# Shaping a nanobody against a bacterial DUF2750 protein

The target is a bacterial protein containing a DUF2750 domain. The site the nanobody faces takes in a stretch of helix, neighboring strands and the loops around them.

Target sequence: MNPKQIEAVLKLSGHDRYRHFLKVVADKESAWGLYEDGWALAADDDGNPVFPLWPAKEYAALCAVGEWAGYEPSDIDVDELLEELLPSLMERGTRIGIFPSPSEKGVSPELDRFEQELRDELSQYE

Starting nanobody: QVQLVESGGGLVQVGGSLRLSCVVSGSDFSTYSVGWYRQAPGKRREMVADIDKRGSPMYAGSVKGRFTISRDNAKKTSYLQMNNVKPEDTGVYYCRLAFGNDYWGQGTQVTVSS

Structure prediction before any mutation:
Amino acid sequence: MNPKQIEAVLKLSGHDRYRHFLKVVADKESAWGLYEDGWALAADDDGNPVFPLWPAKEYAALCAVGEWAGYEPSDIDVDELLEELLPSLMERGTRIGIFPSPSEKGVSPELDRFEQELRDELSQYE
Amino acid sequence: QVQLVESGGGLVQVGGSLRLSCVVSGSDFSTYSVGWYRQAPGKRREMVADIDKRGSPMYAGSVKGRFTISRDNAKKTSYLQMNNVKPEDTGVYYCRLAFGNDYWGQGTQVTVSS
């Protein structure tokens, strides 16, 4: 991706970034987190843990600053996301944060709704 | 009845180390994720680390590279190794088991002094 495309996508509203995430992840069959001897977590305004996900390596890398400096983008294939990560987050009581940027928090849908929307998007590529 | 008992808190100098323990009784510990949270006076409780039943850790950015979470299922115990502590690490540390209902310990005080 070129810098102009990255800037254009980052200017989208949270809702539009969420829709962009679903489309890209369903197409590429990978999502991205930040990892260094453990996954990076964010928090919502109430202090609840939030697992951040990005649709591409470049977007995750832009957020690897400050307290997240030294983390590396690490891919999570869609099967791992649906069959391992999401069930683990449900057990932990950890929310998901879709497509945060350096300036804005990600969208945090309910995990079962997120799973359904991603599976619906995936069905369009069968 | 599920009980969680934290220990290992106390006074520690800036840059020092401390190891917290959370011993769990009355549950099948191996089937739960274990989280460590902290609360400073006048602040909301925040997660610092979490480890799932398979041993996959997650960390808050504020403790990355300084704290290490682990678990020993045979001893029904989770550990939080705190290294290079900062004044911001002062607070009451709680362990948590989550599975349908939340189970919390009583907390252990950590005070970082200069």

Every structure and every effect on binding described here is predicted by computer, not measured. Residues are numbered sequentially along each chain, not by an antibody scheme. Each design is compared with the parent sequence, meaning the best one so far.

## The loops facing the helix

The first design mutates serine 33 to asparagine in the binder's CDR1 and is more likely to bind, by the model. Ser33 rests against the target's Arg92. Asn33 keeps that contact, and its longer amide side chain adds a hydrogen bond to target Glu91, which plausibly explains the gain. The binder's Phe99 also settles against Glu91. This design becomes the parent sequence.

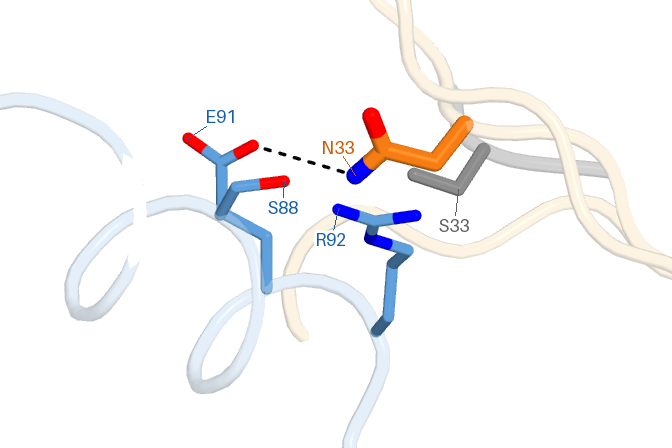
Serine 33 (gray) to asparagine (orange), with target Ser88, Glu91 and Arg92 in blue. Here and below, any dashes link polar atoms that lie close in one sampled model; the description keeps to bonds found in a majority of the models.

Combining asparagine 33 to glycine, tyrosine 59 to phenylalanine in CDR2 and glycine 100 to leucine in CDR3 makes binding far less likely in the model. No reliable complex emerges. Glycine cannot supply the side-chain bond to target Glu91, but the other mutations may share the blame.

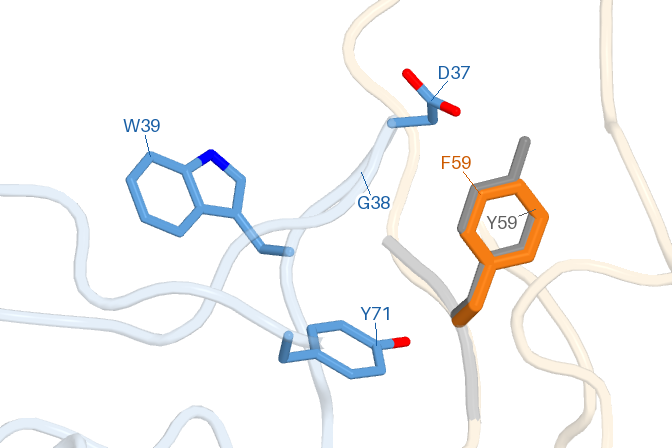
Tyrosine 59 to phenylalanine, with target Gly38, Trp39 and Tyr71.

Mutating phenylalanine 99 to tyrosine in CDR3 leaves the predicted chance of binding about the same. Either ring lies against target Glu91, and the added hydroxyl finds no new partner. The parent sequence keeps Phe99.

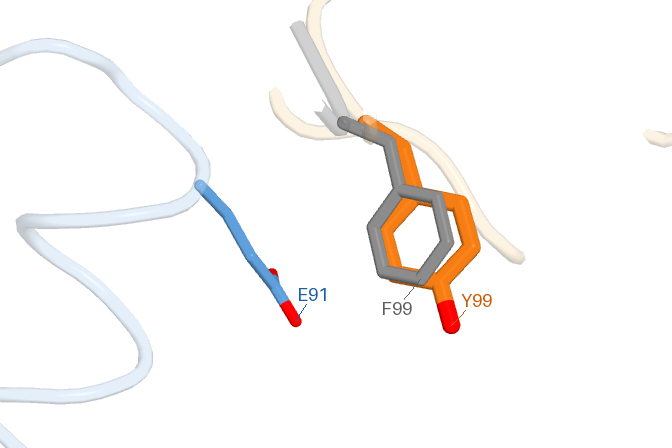
Phenylalanine 99 to tyrosine, with target Glu91.

With aspartate 52 to glutamate in CDR2, the model finds the nanobody much less likely to bind. Asp52 forms a salt bridge with target Arg92, whereas Glu52 hydrogen-bonds to target Ser88 instead. The binder's Met58 also loses contact with target Leu89. Since the charge is unchanged, the extra methylene probably misplaces the carboxylate.

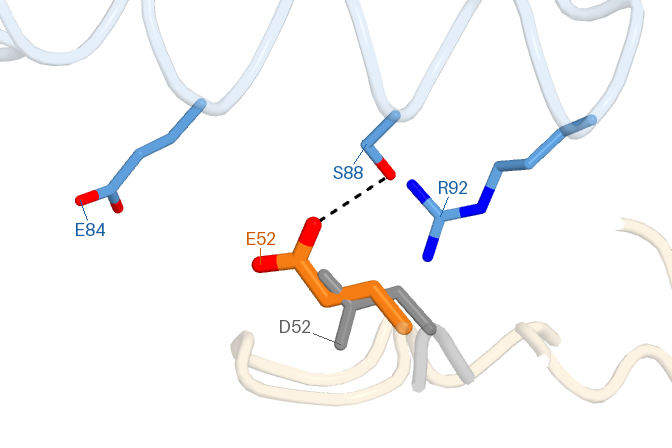
Aspartate 52 to glutamate, with target Glu84, Ser88 and Arg92.

Next door, isoleucine 51 to valine gives a design about as likely to bind as the parent sequence, by the model. Both side chains only graze target Arg92, so trimming a carbon changes little at the interface. Ile51 stays.

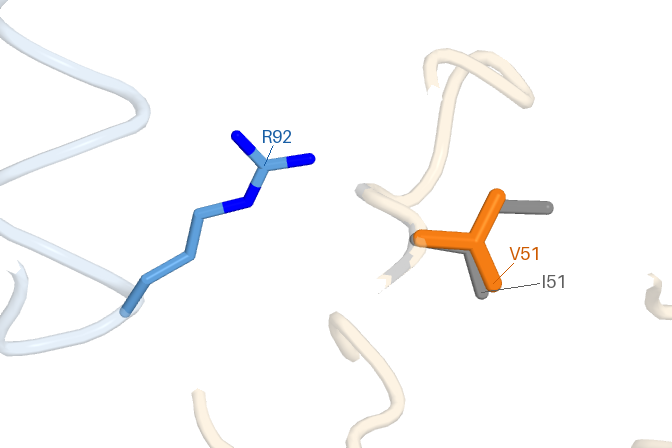
Isoleucine 51 to valine, with target Arg92.

A design carrying aspartate 52 to glutamate, tyrosine 59 to tryptophan and, in CDR3, arginine 96 to leucine is predicted to be far less likely to bind. It cannot be placed on the target with confidence. Glu52 is already harmful alone, and leucine cannot replace the hydrogen bond from Arg96 to the backbone of target Arg92. The tryptophan's own effect is unknown.

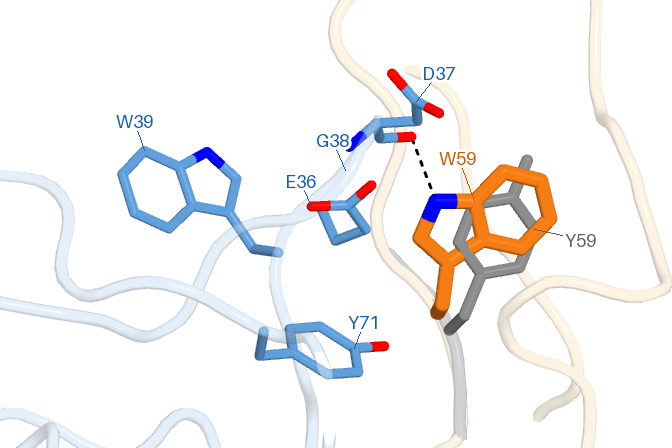
Tyrosine 59 to tryptophan, with target Gly38, Trp39 and Tyr71.

Together, asparagine 33 to aspartate, aspartate 52 to serine and phenylalanine 99 to glycine sharply lower the modelled likelihood of binding. Asp33 gains a salt bridge to target Arg92 and a hydrogen bond to target Ser88, but puts a negative charge beside the target's Glu91. Ser52 loses the bridge to Arg92, and Gly99 hardly reaches Glu91. The new contacts apparently fail to offset the repulsion and the losses.

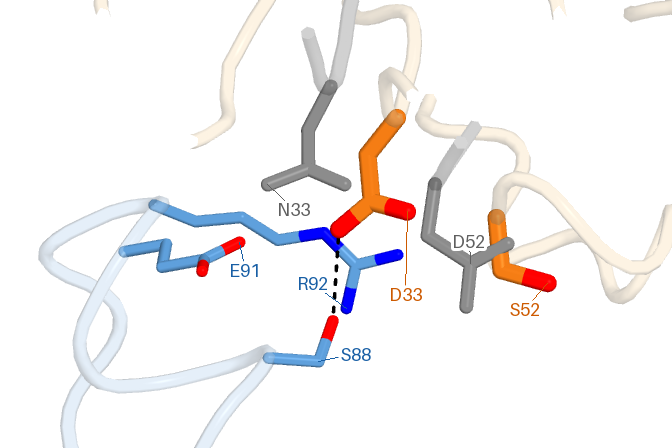
Asparagine 33 to aspartate and aspartate 52 to serine, with target Ser88, Glu91 and Arg92.

## CDR2 between the helix and the strand

Changing aspartate 50 to isoleucine leaves the nanobody far less likely to bind, according to the model. Asp50 makes its own salt bridge to target Arg92, which a hydrophobic side chain cannot do, and the variant has no dependable bound structure.

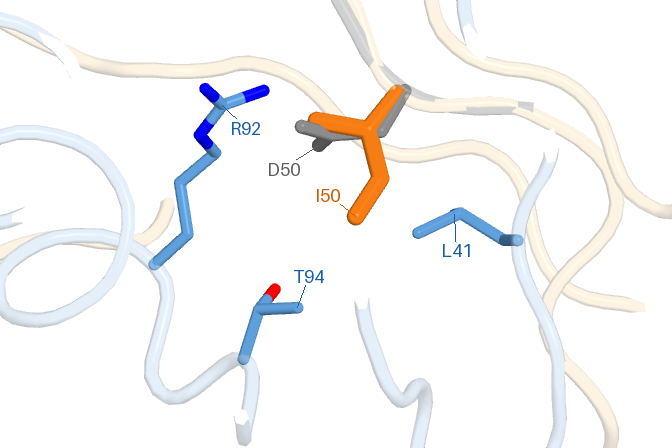
Aspartate 50 to isoleucine, overlaid on the parent sequence's pose, with target Leu41, Arg92 and Thr94.

Tyrosine 59 to histidine makes binding less likely by the model. His59 retains the backbone-to-backbone hydrogen bonds with target Trp39 and Leu41, but loses the tyrosine's packing against target Gly38. The larger ring therefore seems to add something beyond the backbone pairing.

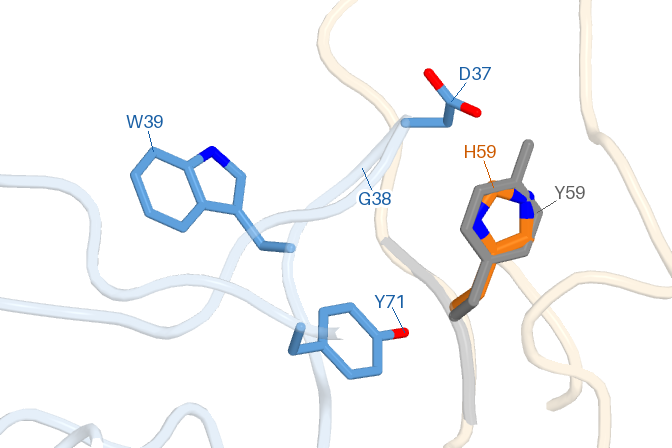
Tyrosine 59 to histidine, with target Gly38, Trp39 and Tyr71.

After aspartate 50 to glycine, the computed chance of binding falls steeply. Gly50 makes no lasting contact with the target. Both a bulky replacement and a tiny one fare badly here, which points to their shared loss of the salt bridge with target Arg92.

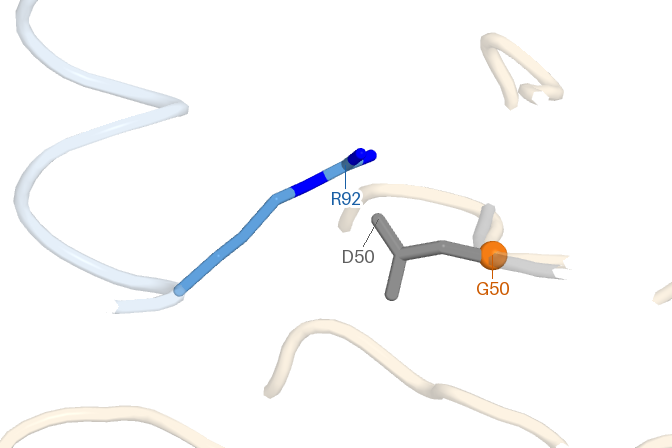
Aspartate 50 to glycine, with target Arg92.

The next design joins arginine 54 to lysine, proline 57 to lysine and methionine 58 to alanine, and the model finds it more likely to bind. Lys54 forms a salt bridge with target Glu84, where the parent sequence's Arg54 has no stable contact. Lys57 preserves the backbone hydrogen bond to target Trp39. Ala58 still sits against the target's Trp39 and Leu41, but gives up methionine's contacts with its Phe51, Leu89 and Arg92.

Elsewhere, binder Met47 gains contact with target Leu41, and binder Asp52 hydrogen-bonds to target Ser88. The loop may be seating itself differently, though no single mutation can be credited. All three pass into the parent sequence.

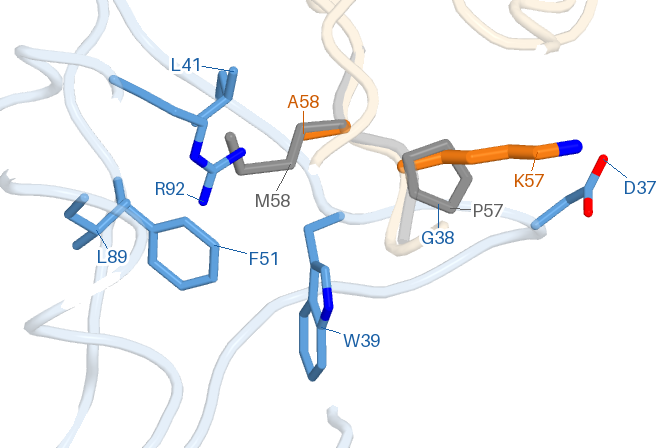
Methionine 58 to alanine and proline 57 to lysine, with target Trp39, Leu41, Phe51, Leu89 and Arg92.

## The charged face of the helix

Asparagine 33 to arginine, aspartate 52 to glutamate and serine 56 to valine yield a design the model considers much less likely to bind. No convincing complex forms. Ser56 only brushes target Trp39 in the parent sequence, so suspicion falls more on Glu52 and on replacing Asn33, the partner of target Glu91.

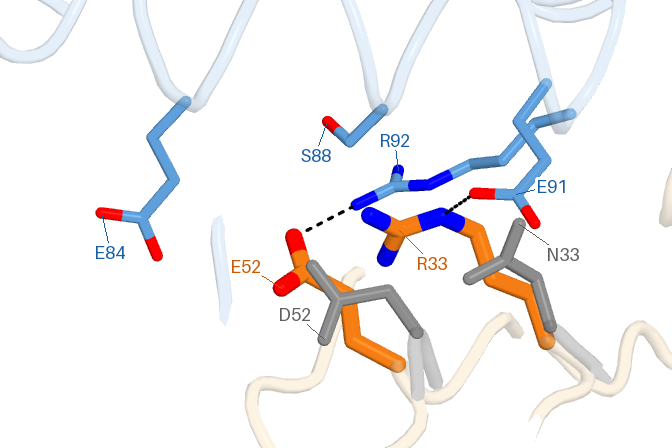
Asparagine 33 to arginine and aspartate 52 to glutamate, with target Ser88, Glu91 and Arg92.

With aspartate 52 to tyrosine, lysine 54 to asparagine and phenylalanine 99 to proline, predicted binding becomes far less likely. Tyr52 leans on target Arg92 and hydrogen-bonds to it, in place of aspartate's bond to target Ser88, while Pro99 still meets target Glu91. However, neutral Asn54 loses the bridge to target Glu84, and binder Met47 leaves target Leu41. Removing two charges that complement the helix is a plausible cause.

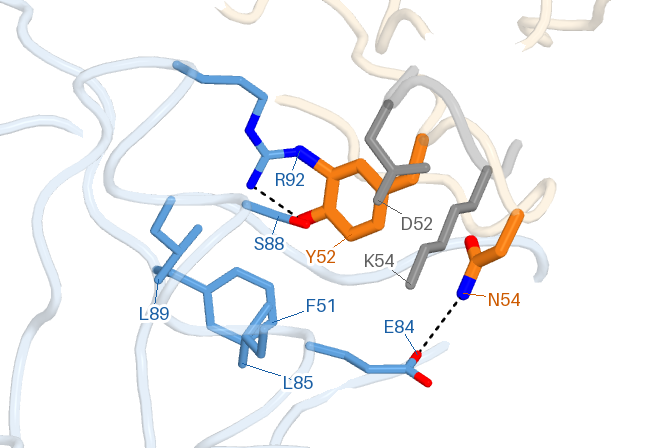
Aspartate 52 to tyrosine and lysine 54 to asparagine, with target Glu84, Ser88 and Arg92.

Another design combines asparagine 33 to aspartate, lysine 54 to arginine and phenylalanine 99 to glycine, and is far less likely to bind in the model. Asp33 again brings like charge near target Glu91, which Gly99 scarcely contacts. Arg54 does not sustain the bridge to target Glu84 despite its positive charge, and binder Asp52 loses its bond to target Ser88.

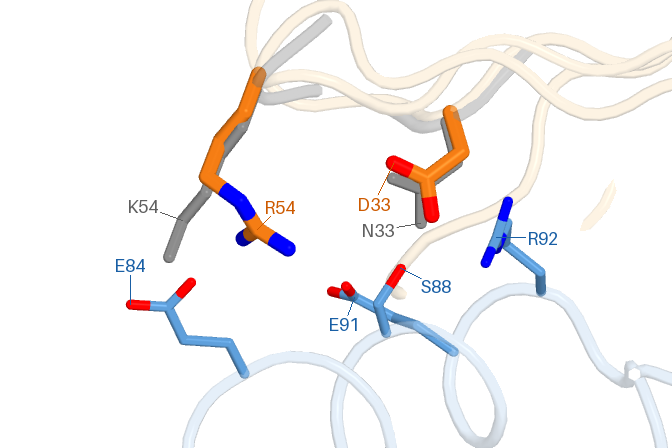
Asparagine 33 to aspartate and lysine 54 to arginine, with target Glu84, Glu91 and Arg92.

On its own, reverting asparagine 33 to serine greatly reduces the modelled chance of binding. Ser33 still touches target Arg92 but makes no hydrogen bond to target Glu91. The binder also loses the Asp52 bond to target Ser88 and the Lys53 salt bridge to Glu91, suggesting that Asn33 helps hold the neighboring CDR2 contacts in place.

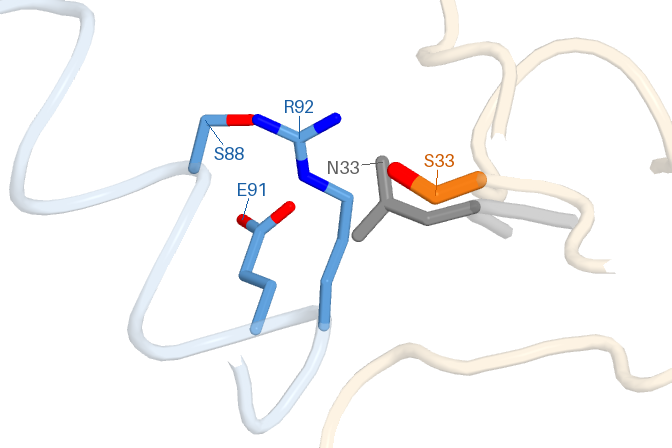
Asparagine 33 to serine, with target Ser88, Glu91 and Arg92.

Mutating asparagine 33 to tyrosine, lysine 54 to histidine and alanine 58 to glycine makes the nanobody much less likely to bind, by the model. Tyr33 lies against target Arg92 without bonding to target Glu91, His54 loses target Glu84, and Gly58 only skims target Trp39 and Leu41. The binder's Asp50, Asp52 and Lys53 each lose a helix contact too. A new hydrogen bond from the backbone of binder Ser62 to target Glu67 evidently cannot compensate.

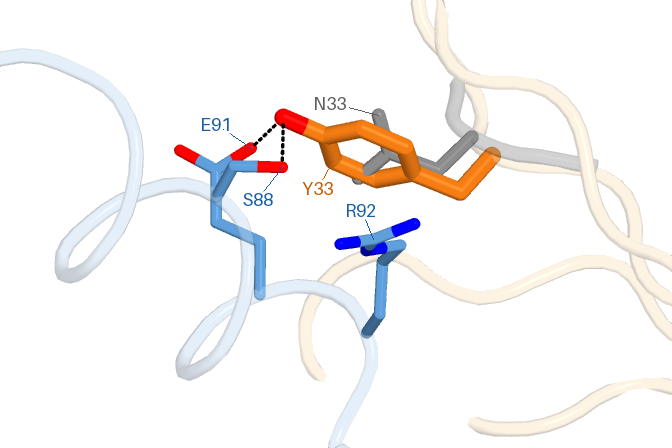
Asparagine 33 to tyrosine, with target Ser88, Glu91 and Arg92.

## CDR3 beside the target's Glu91

Alanine 98 to serine, phenylalanine 99 to glycine and glycine 100 to serine together make binding more likely in the model. Ser98, like alanine, only grazes target Glu91 and Arg92. Gly99 gives up the ring's packing against Glu91, and Ser100 has no persistent contact where glycine had a faint one. These contacts do not explain the gain. The result does suggest that Gly99 need not be the culprit in the earlier designs containing it. All three mutations are kept.

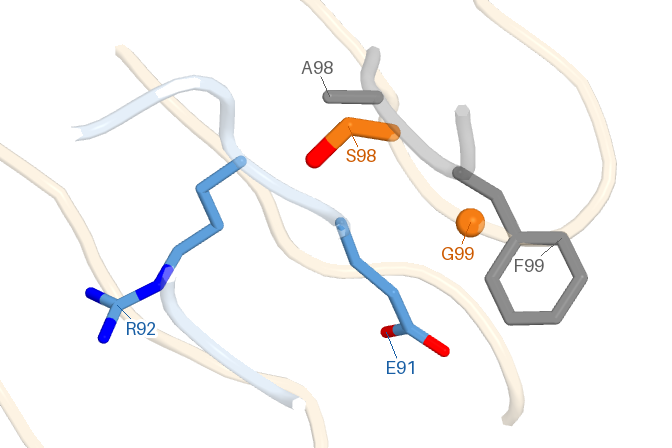
Alanine 98 to serine and phenylalanine 99 to glycine, with target Glu91 and Arg92.

## The whole interface

This design is the best overall and is predicted to be far more likely to bind than the starting nanobody, with a confidently modelled interface. Its new residues are Asn33, Lys54, Lys57, Ala58, Ser98, Gly99 and Ser100.

Final nanobody: QVQLVESGGGLVQVGGSLRLSCVVSGSDFSTYNVGWYRQAPGKRREMVADIDKKGSKAYAGSVKGRFTISRDNAKKTSYLQMNNVKPEDTGVYYCRLSGSNDYWGQGTQVTVSS

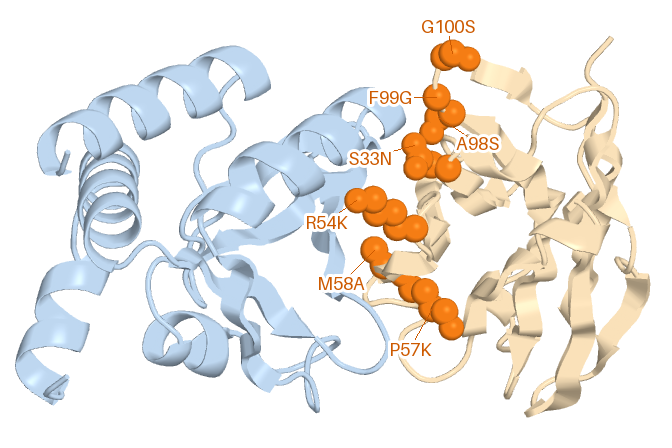
The final complex, with the target in pale blue, the binder in pale orange and side chains that differ from the start as orange spheres.

Along the target's helix, the predictions favor precisely placed polar side chains. The binder's Asn33 and Lys53 engage target Glu91, and its Lys54 pairs with target Glu84. Its Asp50 meets the charge of target Arg92 while its Arg96 bonds to that residue's backbone. Aspartate is also preferred at binder position 52, although its contacts vary and it is not among the final design's main ones.

Along the strand, the predictions favor backbone pairing from binder positions 57 and 59, with a tyrosine ring at 59 against target Gly38. Alanine at binder position 58 suffices against target Trp39 and Leu41, and framework Met47 adds hydrophobic contact. CDR3 can do without an aromatic ring at 99, at least between serines.

The changes to avoid, by the model, are removing the charge at binder position 50, lengthening the acid at 52, swapping the tyrosine at 59 for histidine and giving up the asparagine at 33.